# Tuning a nanobody against an archaeal winged helix protein

The surface this nanobody covered was a mostly helical, largely hydrophobic patch on an ArnR1-like winged helix-turn-helix domain-containing protein from unclassified Archaea. Every structure and binding verdict here came from computation, not experiment.

Target: MDSSLEQVLGDDEINNLIITVLSDMNAMIIFNQISNSSINSEKVYFYISDAVTKKDYEAGLNKLVKLGMIRLEQDEISLTYKAIQVGNYIRNNL

Starting nanobody: QVQLVESGGGLVQPGRSLRLSCAASGYTISKYFSAWYRQAPGKQRELVASIFKSGTPIYADSVKGRFTISRDNGKNTVYLQMNSLKPEDTAVYYCNVGGSGYWGQGTQVTVSS

Folding the sequences together gives this model.
Amino acid sequence: MDSSLEQVLGDDEINNLIITVLSDMNAMIIFNQISNSSINSEKVYFYISDAVTKKDYEAGLNKLVKLGMIRLEQDEISLTYKAIQVGNYIRNNL
Amino acid sequence: QVQLVESGGGLVQPGRSLRLSCAASGYTISKYFSAWYRQAPGKQRELVASIFKSGTPIYADSVKGRFTISRDNGKNTVYLQMNSLKPEDTAVYYCNVGGSGYWGQGTQVTVSS
Repeated sequence: MDSSLEQVLGDDEINNLIITVLSDMNAMIIFNQISNSSINSEKVYFYISDAVTKKDYEAGLNKLVKLGMIRLEQDEISLTYKAIQVGNYIRNNL
Repeated sequence: QVQLVESGGGLVQPGRSLRLSCAASGYTISKYFSAWYRQAPGKQRELVASIFKSGTPIYADSVKGRFTISRDNGKNTVYLQMNSLKPEDTAVYYCNVGGSGYWGQGTQVTVSS
């Protein structure tokens, strides 16, 4: 997984990732809050806590980690190269 | 504050069509993506279609070519045109705007002979 996080994705792979994230409601809500820079996980949770429980937040966060979309280190969330490509694709094409 | 109201569901025979509507208030749909999800009994809610800010749609494989998502920004409403309905399309349909945690009550679609 780690080496694949640095690969350039094709359009089919990007579209599949978009569908996968949109299909997981907790992951979708979290991903919608993350920008290009790193952010503290408590701050993200604070912004969406009216919409998700802490348990669901942690599940969605874990989903994004497993998809290779984010890194979570010492409560800091950062976007992977995979997620940056998905974000660029959305911005340029959607 | 944010309200989403789904409507247009019903009981129909296979091969027929329905058009679902999602009227949003407290939220401007033109500024965000919108999506339709569905949940069949005993199953998890699954994505049906989304429409991005640009108007570009994405569809689940199971509905491609049969369903069309659209919106009317002036009415702040998202639509799902469902053609060639099949029994496996039976579900409660929900809309979501902007990836928010807010959902409407859903609208039941039942496809049965």

Numbering runs sequentially along each chain, and mutations always refer to the binder.

In the starting model, binder F33 (CDR1) and Y37 (framework) lay against target L22 and M28. CDR2 reached target I19, I90 and L94, while framework R45 and W103 met target M25. Each round was compared with the baseline, the best design up to that point.

## Round 1: K53R + G99F

Binder K53 had no steady partner, and G99 in CDR3 grazed target M28 and I29. Next to the baseline, this variant was predicted to bind worse. No reliable pose emerged, so crowding by the added ring was only a guess.

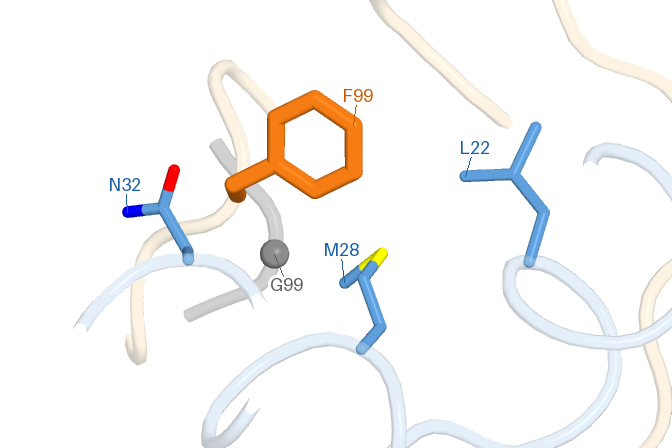
G99F with target L22, M28 and N32, showing the old residue in gray, the new in orange and the target in blue. In every panel, a dashed line is a polar contact in that particular model; the text counts only contacts that most of the models share.

## Round 2: P57T + G99F

The same replacement of lightly touching G99 came with a change at binder P57, which lacked steady contacts. I read the prediction as a loss for binding. The placement was uncertain, but suspicion fell on the shared G99F.

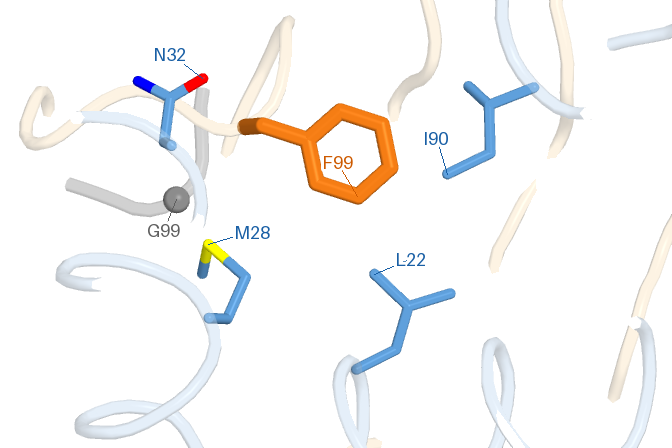
G99F with target L22, M28, N32 and I90.

## Round 3: I29V + F33R

Binder I29 made no lasting contact, whereas F33 rested on target L22 and M28. The pair was expected to lower affinity. No dependable pose resulted; removing the ring may have left that greasy spot poorly covered.

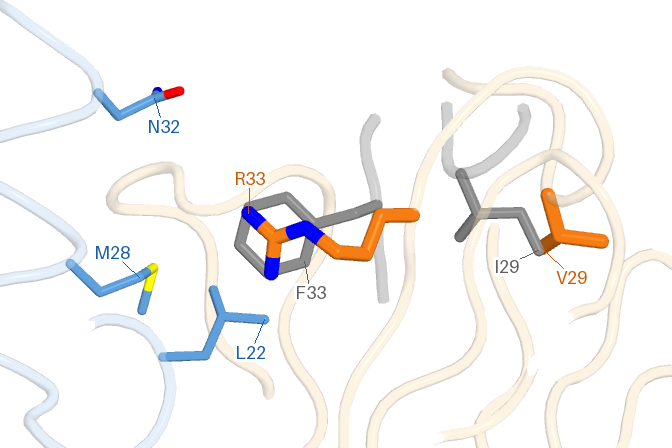
F33R and I29V with target L22, M28 and N32.

## Round 4: Y59D + G98F + G101N

Binder G98 hydrogen-bonded through its backbone to target N32. Y59 brushed target I19, and G101 brushed target I29 and A51. Modelled binding fell below the baseline, with no trustworthy pose. Glycine allows unusual backbone angles, so losing two may have reshaped CDR3.

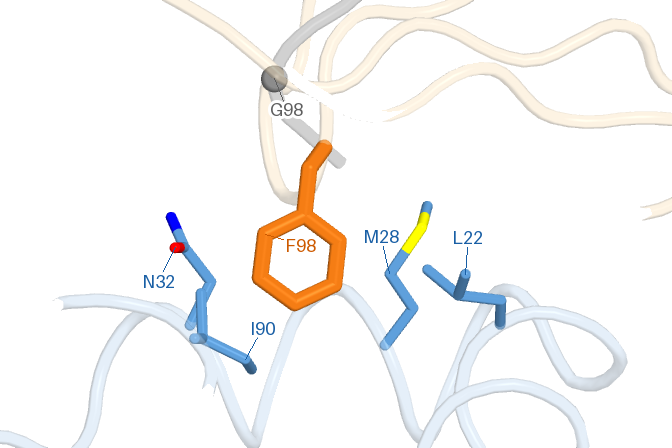
G98F with target L22, M28, N32 and I90.

## Round 5: S50L + G99M

Binder S50 just reached target L22, as G99 did target M28 and I29. To my eye, this was a predicted loss. The new contacts were unresolved, though both larger side chains may have lacked room.

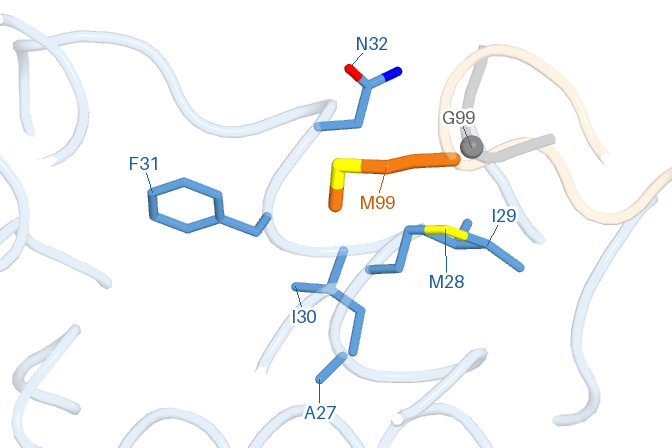
G99M, laid onto the earlier pose, with target A27 through N32.

## Round 6: F52E + Y59W

Binder F52 sat against target I90 and L94, and Y59 skimmed target I19. These mutations were expected to lower affinity sharply. The pose was unreliable, but a carboxylate among aliphatic side chains would plausibly pay heavily for shedding water.

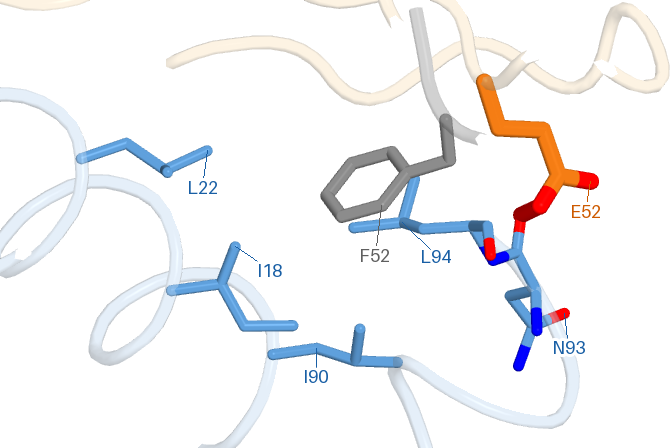
F52E with target I18, L22, I90 and L94.

## Round 7: S50M + F52I + I58L

In CDR2, S50 grazed target L22, F52 met target I90 and L94, and I58 leaned on target I19. Against the baseline, computed binding was worse, without a settled pose. All three replacements were hydrophobic, suggesting that shape mattered too.

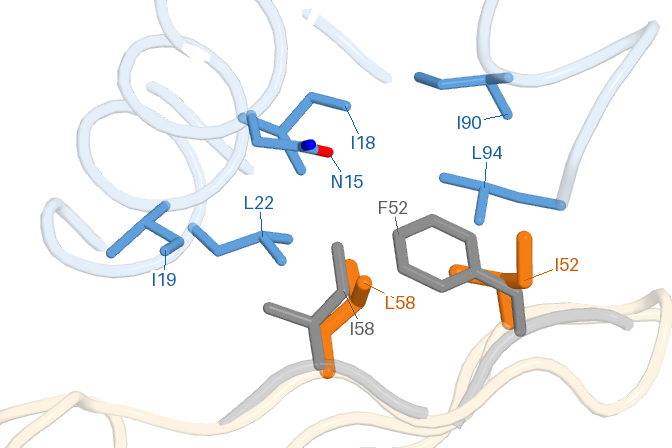
F52I and I58L, laid onto the earlier pose, with target I19, L22, I90 and L94.

## Round 8: I29V + G99F

The binder's I29 had no stable contact, while G99 lightly touched the target's M28 and I29. I counted this as a modelled loss. No clear pose appeared, but three setbacks with different partners suggested F99 fitted poorly into the starting interface.

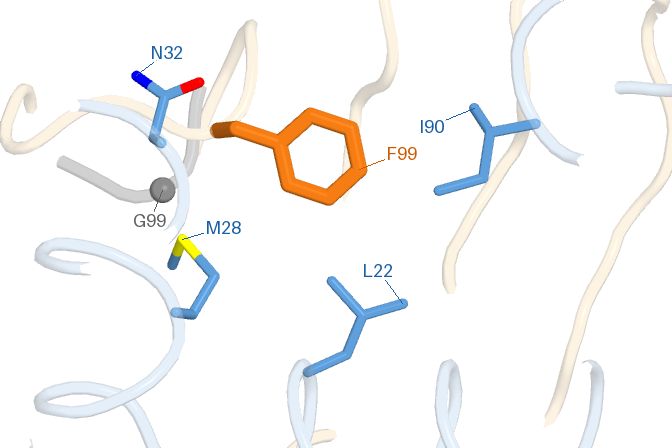
G99F with target L22, M28, N32 and I90.

## Round 9: F33N + T56Q

Binder F33 covered target L22 and M28, and T56 met target L94. The pair was expected to weaken binding. Contacts could not be assigned, though polar amides probably made poor partners for these nonpolar residues.

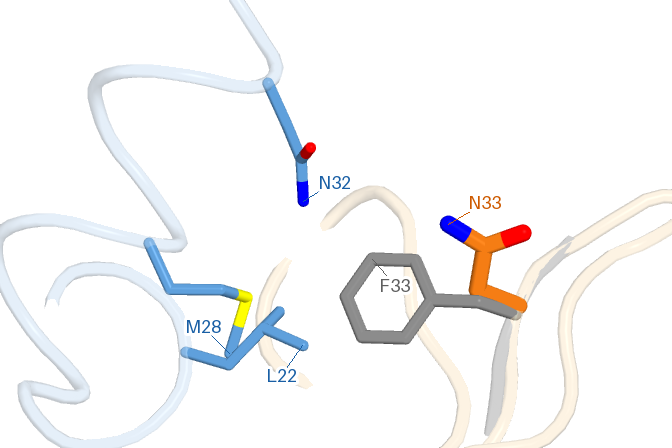
F33N with target L22, M28 and N32.

## Round 10: F33R + S50R + T56F

Binder F33 lay on target L22 and M28, S50 skimmed target L22, and T56 touched target L94. Predicted binding was far worse than the baseline's, with no credible pose. Two arginines near one leucine may have buried too much charge.

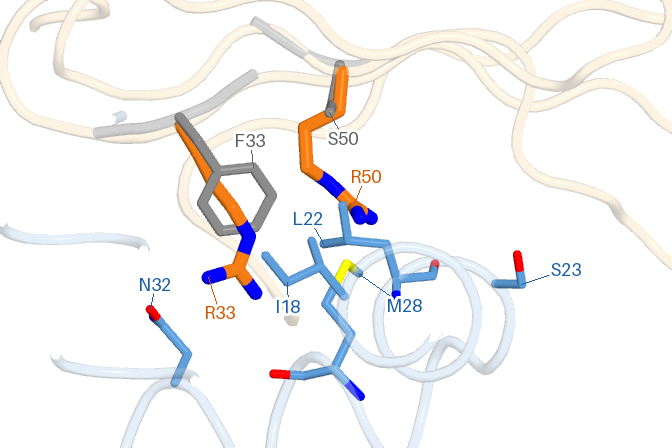
F33R and S50R, laid onto the earlier pose, with target L22, S23 and M28.

## Round 11: F52D + S100Q

Binder F52 pressed against target I90 and L94, while S100 grazed target I29. As I saw it, this was a large predicted loss. The geometry was uncertain, but the echo of round 6 suggested that position 52 tolerated acids badly.

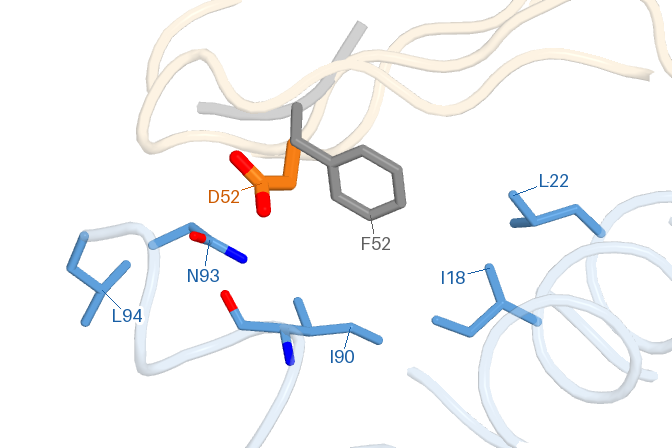
F52D with target I18, L22, I90 and L94.

## Round 12: F52L + G98Y + G101A

Binder F52 contacted target I90 and L94, G98 hydrogen-bonded to target N32, and G101 brushed target I29 and A51. The trio was expected to reduce affinity. Without a firm pose, I could not separate the lost ring from the lost glycines.

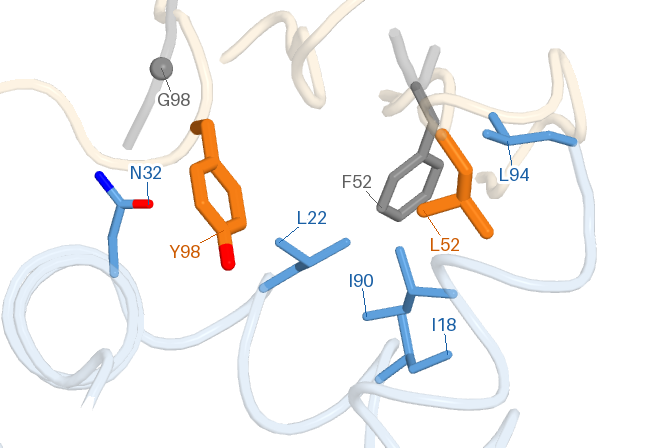
F52L and G98Y with target L22, N32, I90 and L94.

## Round 13: F33R + K53R + G99F

Binder F33 covered target L22 and M28, K53 had no steady partner, and G99 grazed target M28 and I29. Next to the baseline, still the starting nanobody, this variant was predicted to bind far better. All three mutations were carried forward.

F99 now nestled against target L22, M28 and N32. R33 kept contact with target L22, and R53 just reached target I90, R91 and L94. Some contacts disappeared: binder Y37's packing against target L22, binder I58's against target I19, and binder G98's hydrogen bond to target N32.

Only F33R separated this variant from round 1, so it was decisive in that background, although it had accompanied losses in rounds 3 and 10. My inference was that rings at 33 and 99 competed for one patch. Flexible arginine could make room while keeping its aliphatic stem on the leucine. The share owed to K53R was never isolated.

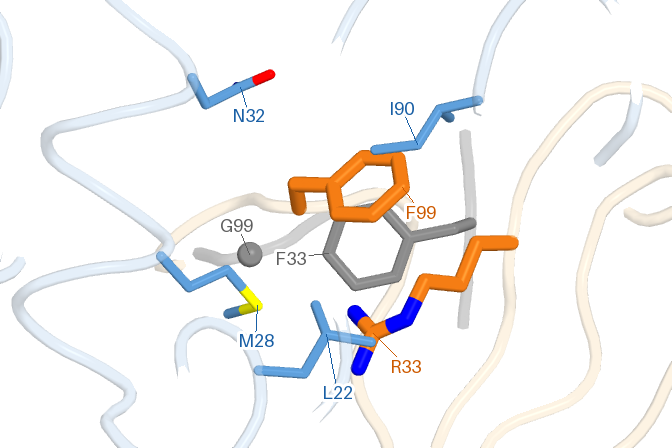
G99F and F33R with target L22, M28, N32 and I90.

## Round 14: S54P + F99Y

Binder S54 touched target L94, and F99 lay against target L22, M28 and N32. I took this as a large computed loss. No convincing pose remained; proline may have distorted CDR2, or the tyrosine hydroxyl may have been buried without a partner.

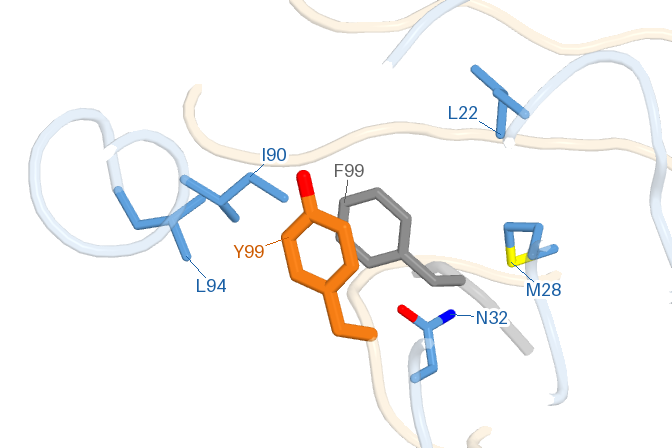
F99Y with target L22, M28, N32 and I90.

## Round 15: F52P + S54K + S100P

Binder F52 now bridged target L22 and L94, S54 met target L94, and S100 skimmed target M28 and I29. The mutations were expected to cut affinity greatly. The placement was unclear, but the prolines removed a ring and could have bent both loops.

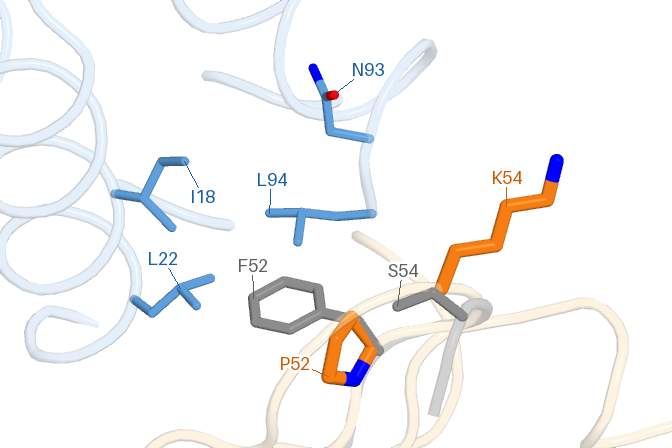
F52P and S54K, laid onto the earlier pose, with target I18, L22, N93 and L94.

## Round 16: F52Y + S54Y

Both binder residues contacted target L94, with F52 also on target L22. Compared with the baseline, modelled binding was far worse, and the pose was unreliable. This corner perhaps had no room for an extra hydroxyl or a second ring.

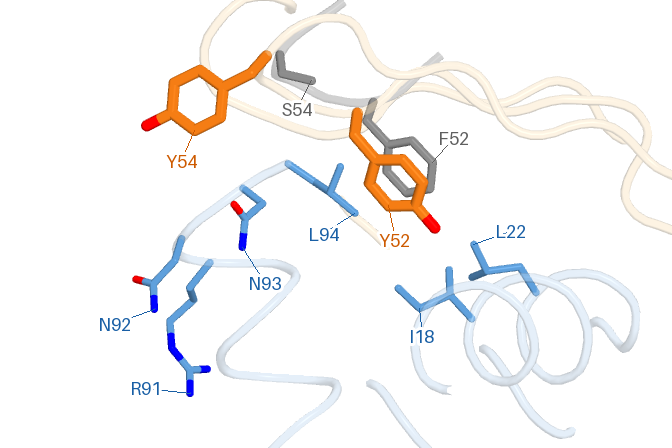
F52Y and S54Y with target L22, R91, N93 and L94.

## Round 17: K31S + P57T

Neither binder K31 nor P57 touched the target consistently. The way I saw it, this was a predicted gain, and both mutations joined the baseline.

S31 and T57 made no steady contacts either, so direct interactions did not explain it. In this model, binder R53 hydrogen-bonded to the backbone of target R91 and rested on target L94. Removing the proline might have let CDR2 settle, but P57T had also accompanied a loss in round 2, and neither mutation was tested alone.

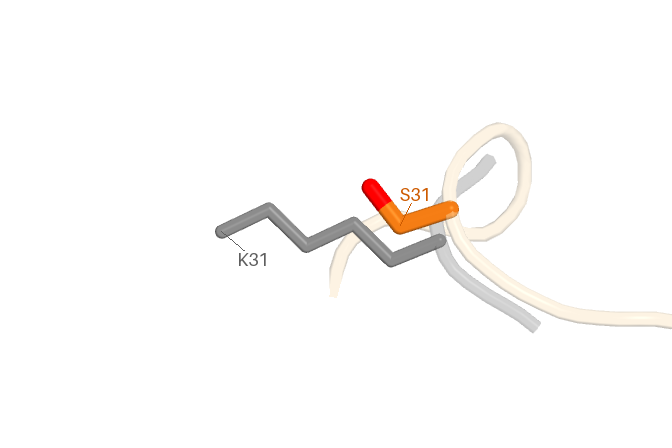
K31S, with no target residue near enough to draw.

## Round 18: R33W + R53S + T56V

Binder R33 touched target L22, R53 bonded to target R91's backbone, and both R53 and T56 met target L94. This set was expected to lower affinity steeply and was dropped. No firm pose emerged. Tryptophan may have crowded binder F99, while serine was probably too short to replace R53's contacts.

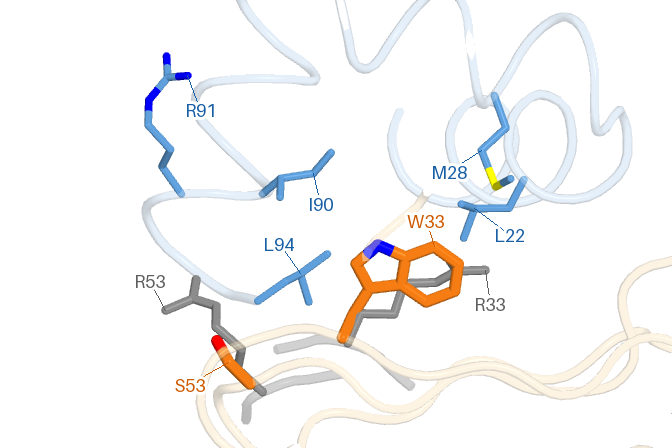
R33W and R53S with target L22, M28, R91 and L94.

## The best design and what this target wants

The best design came from round 17 and carried K31S + F33R + K53R + P57T + G99F. It was predicted to bind far better than the start, with moderate confidence in its modelled interface.

Final nanobody: QVQLVESGGGLVQPGRSLRLSCAASGYTISSYRSAWYRQAPGKQRELVASIFRSGTTIYADSVKGRFTISRDNGKNTVYLQMNSLKPEDTAVYYCNVGFSGYWGQGTQVTVSS

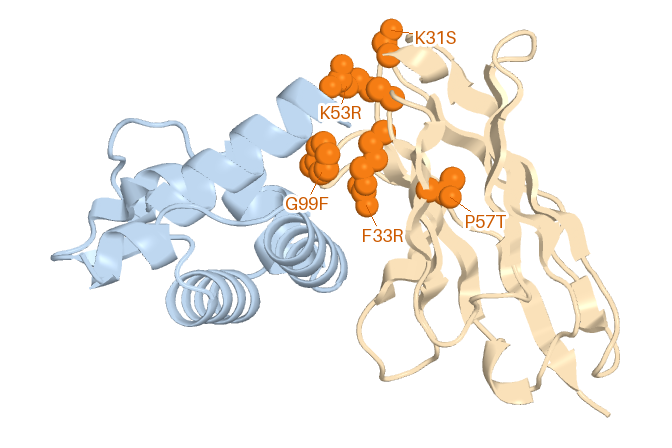
The final complex, with the target pale blue, the binder pale orange and the mutated side chains as orange spheres.

The predictions favored hydrophobic cover over target L22 and M28, best supplied by binder F99 with a long, flexible arginine at 33. Around target L94, they favored phenylalanine at binder position 52, arginine at 53 reaching target R91's backbone, and compact S54 and T56, with S54 bonding backbone to backbone with target L94.

The framework contributed too, although these positions were never varied. Binder Y37 hydrogen-bonded to target L22's backbone, L47 lay on target L22 and S23, and R45 and W103 covered target M25.

The predictions disfavored large rings at both binder positions 33 and 99, and every variant replacing F52, particularly with an acid, proline or tyrosine. Variants with bulkier residues at 50, 54 or 98 also fared worse. Since mutations always came in groups, these were warnings about combinations, and as round 13 showed, mutations from losing variants could succeed together.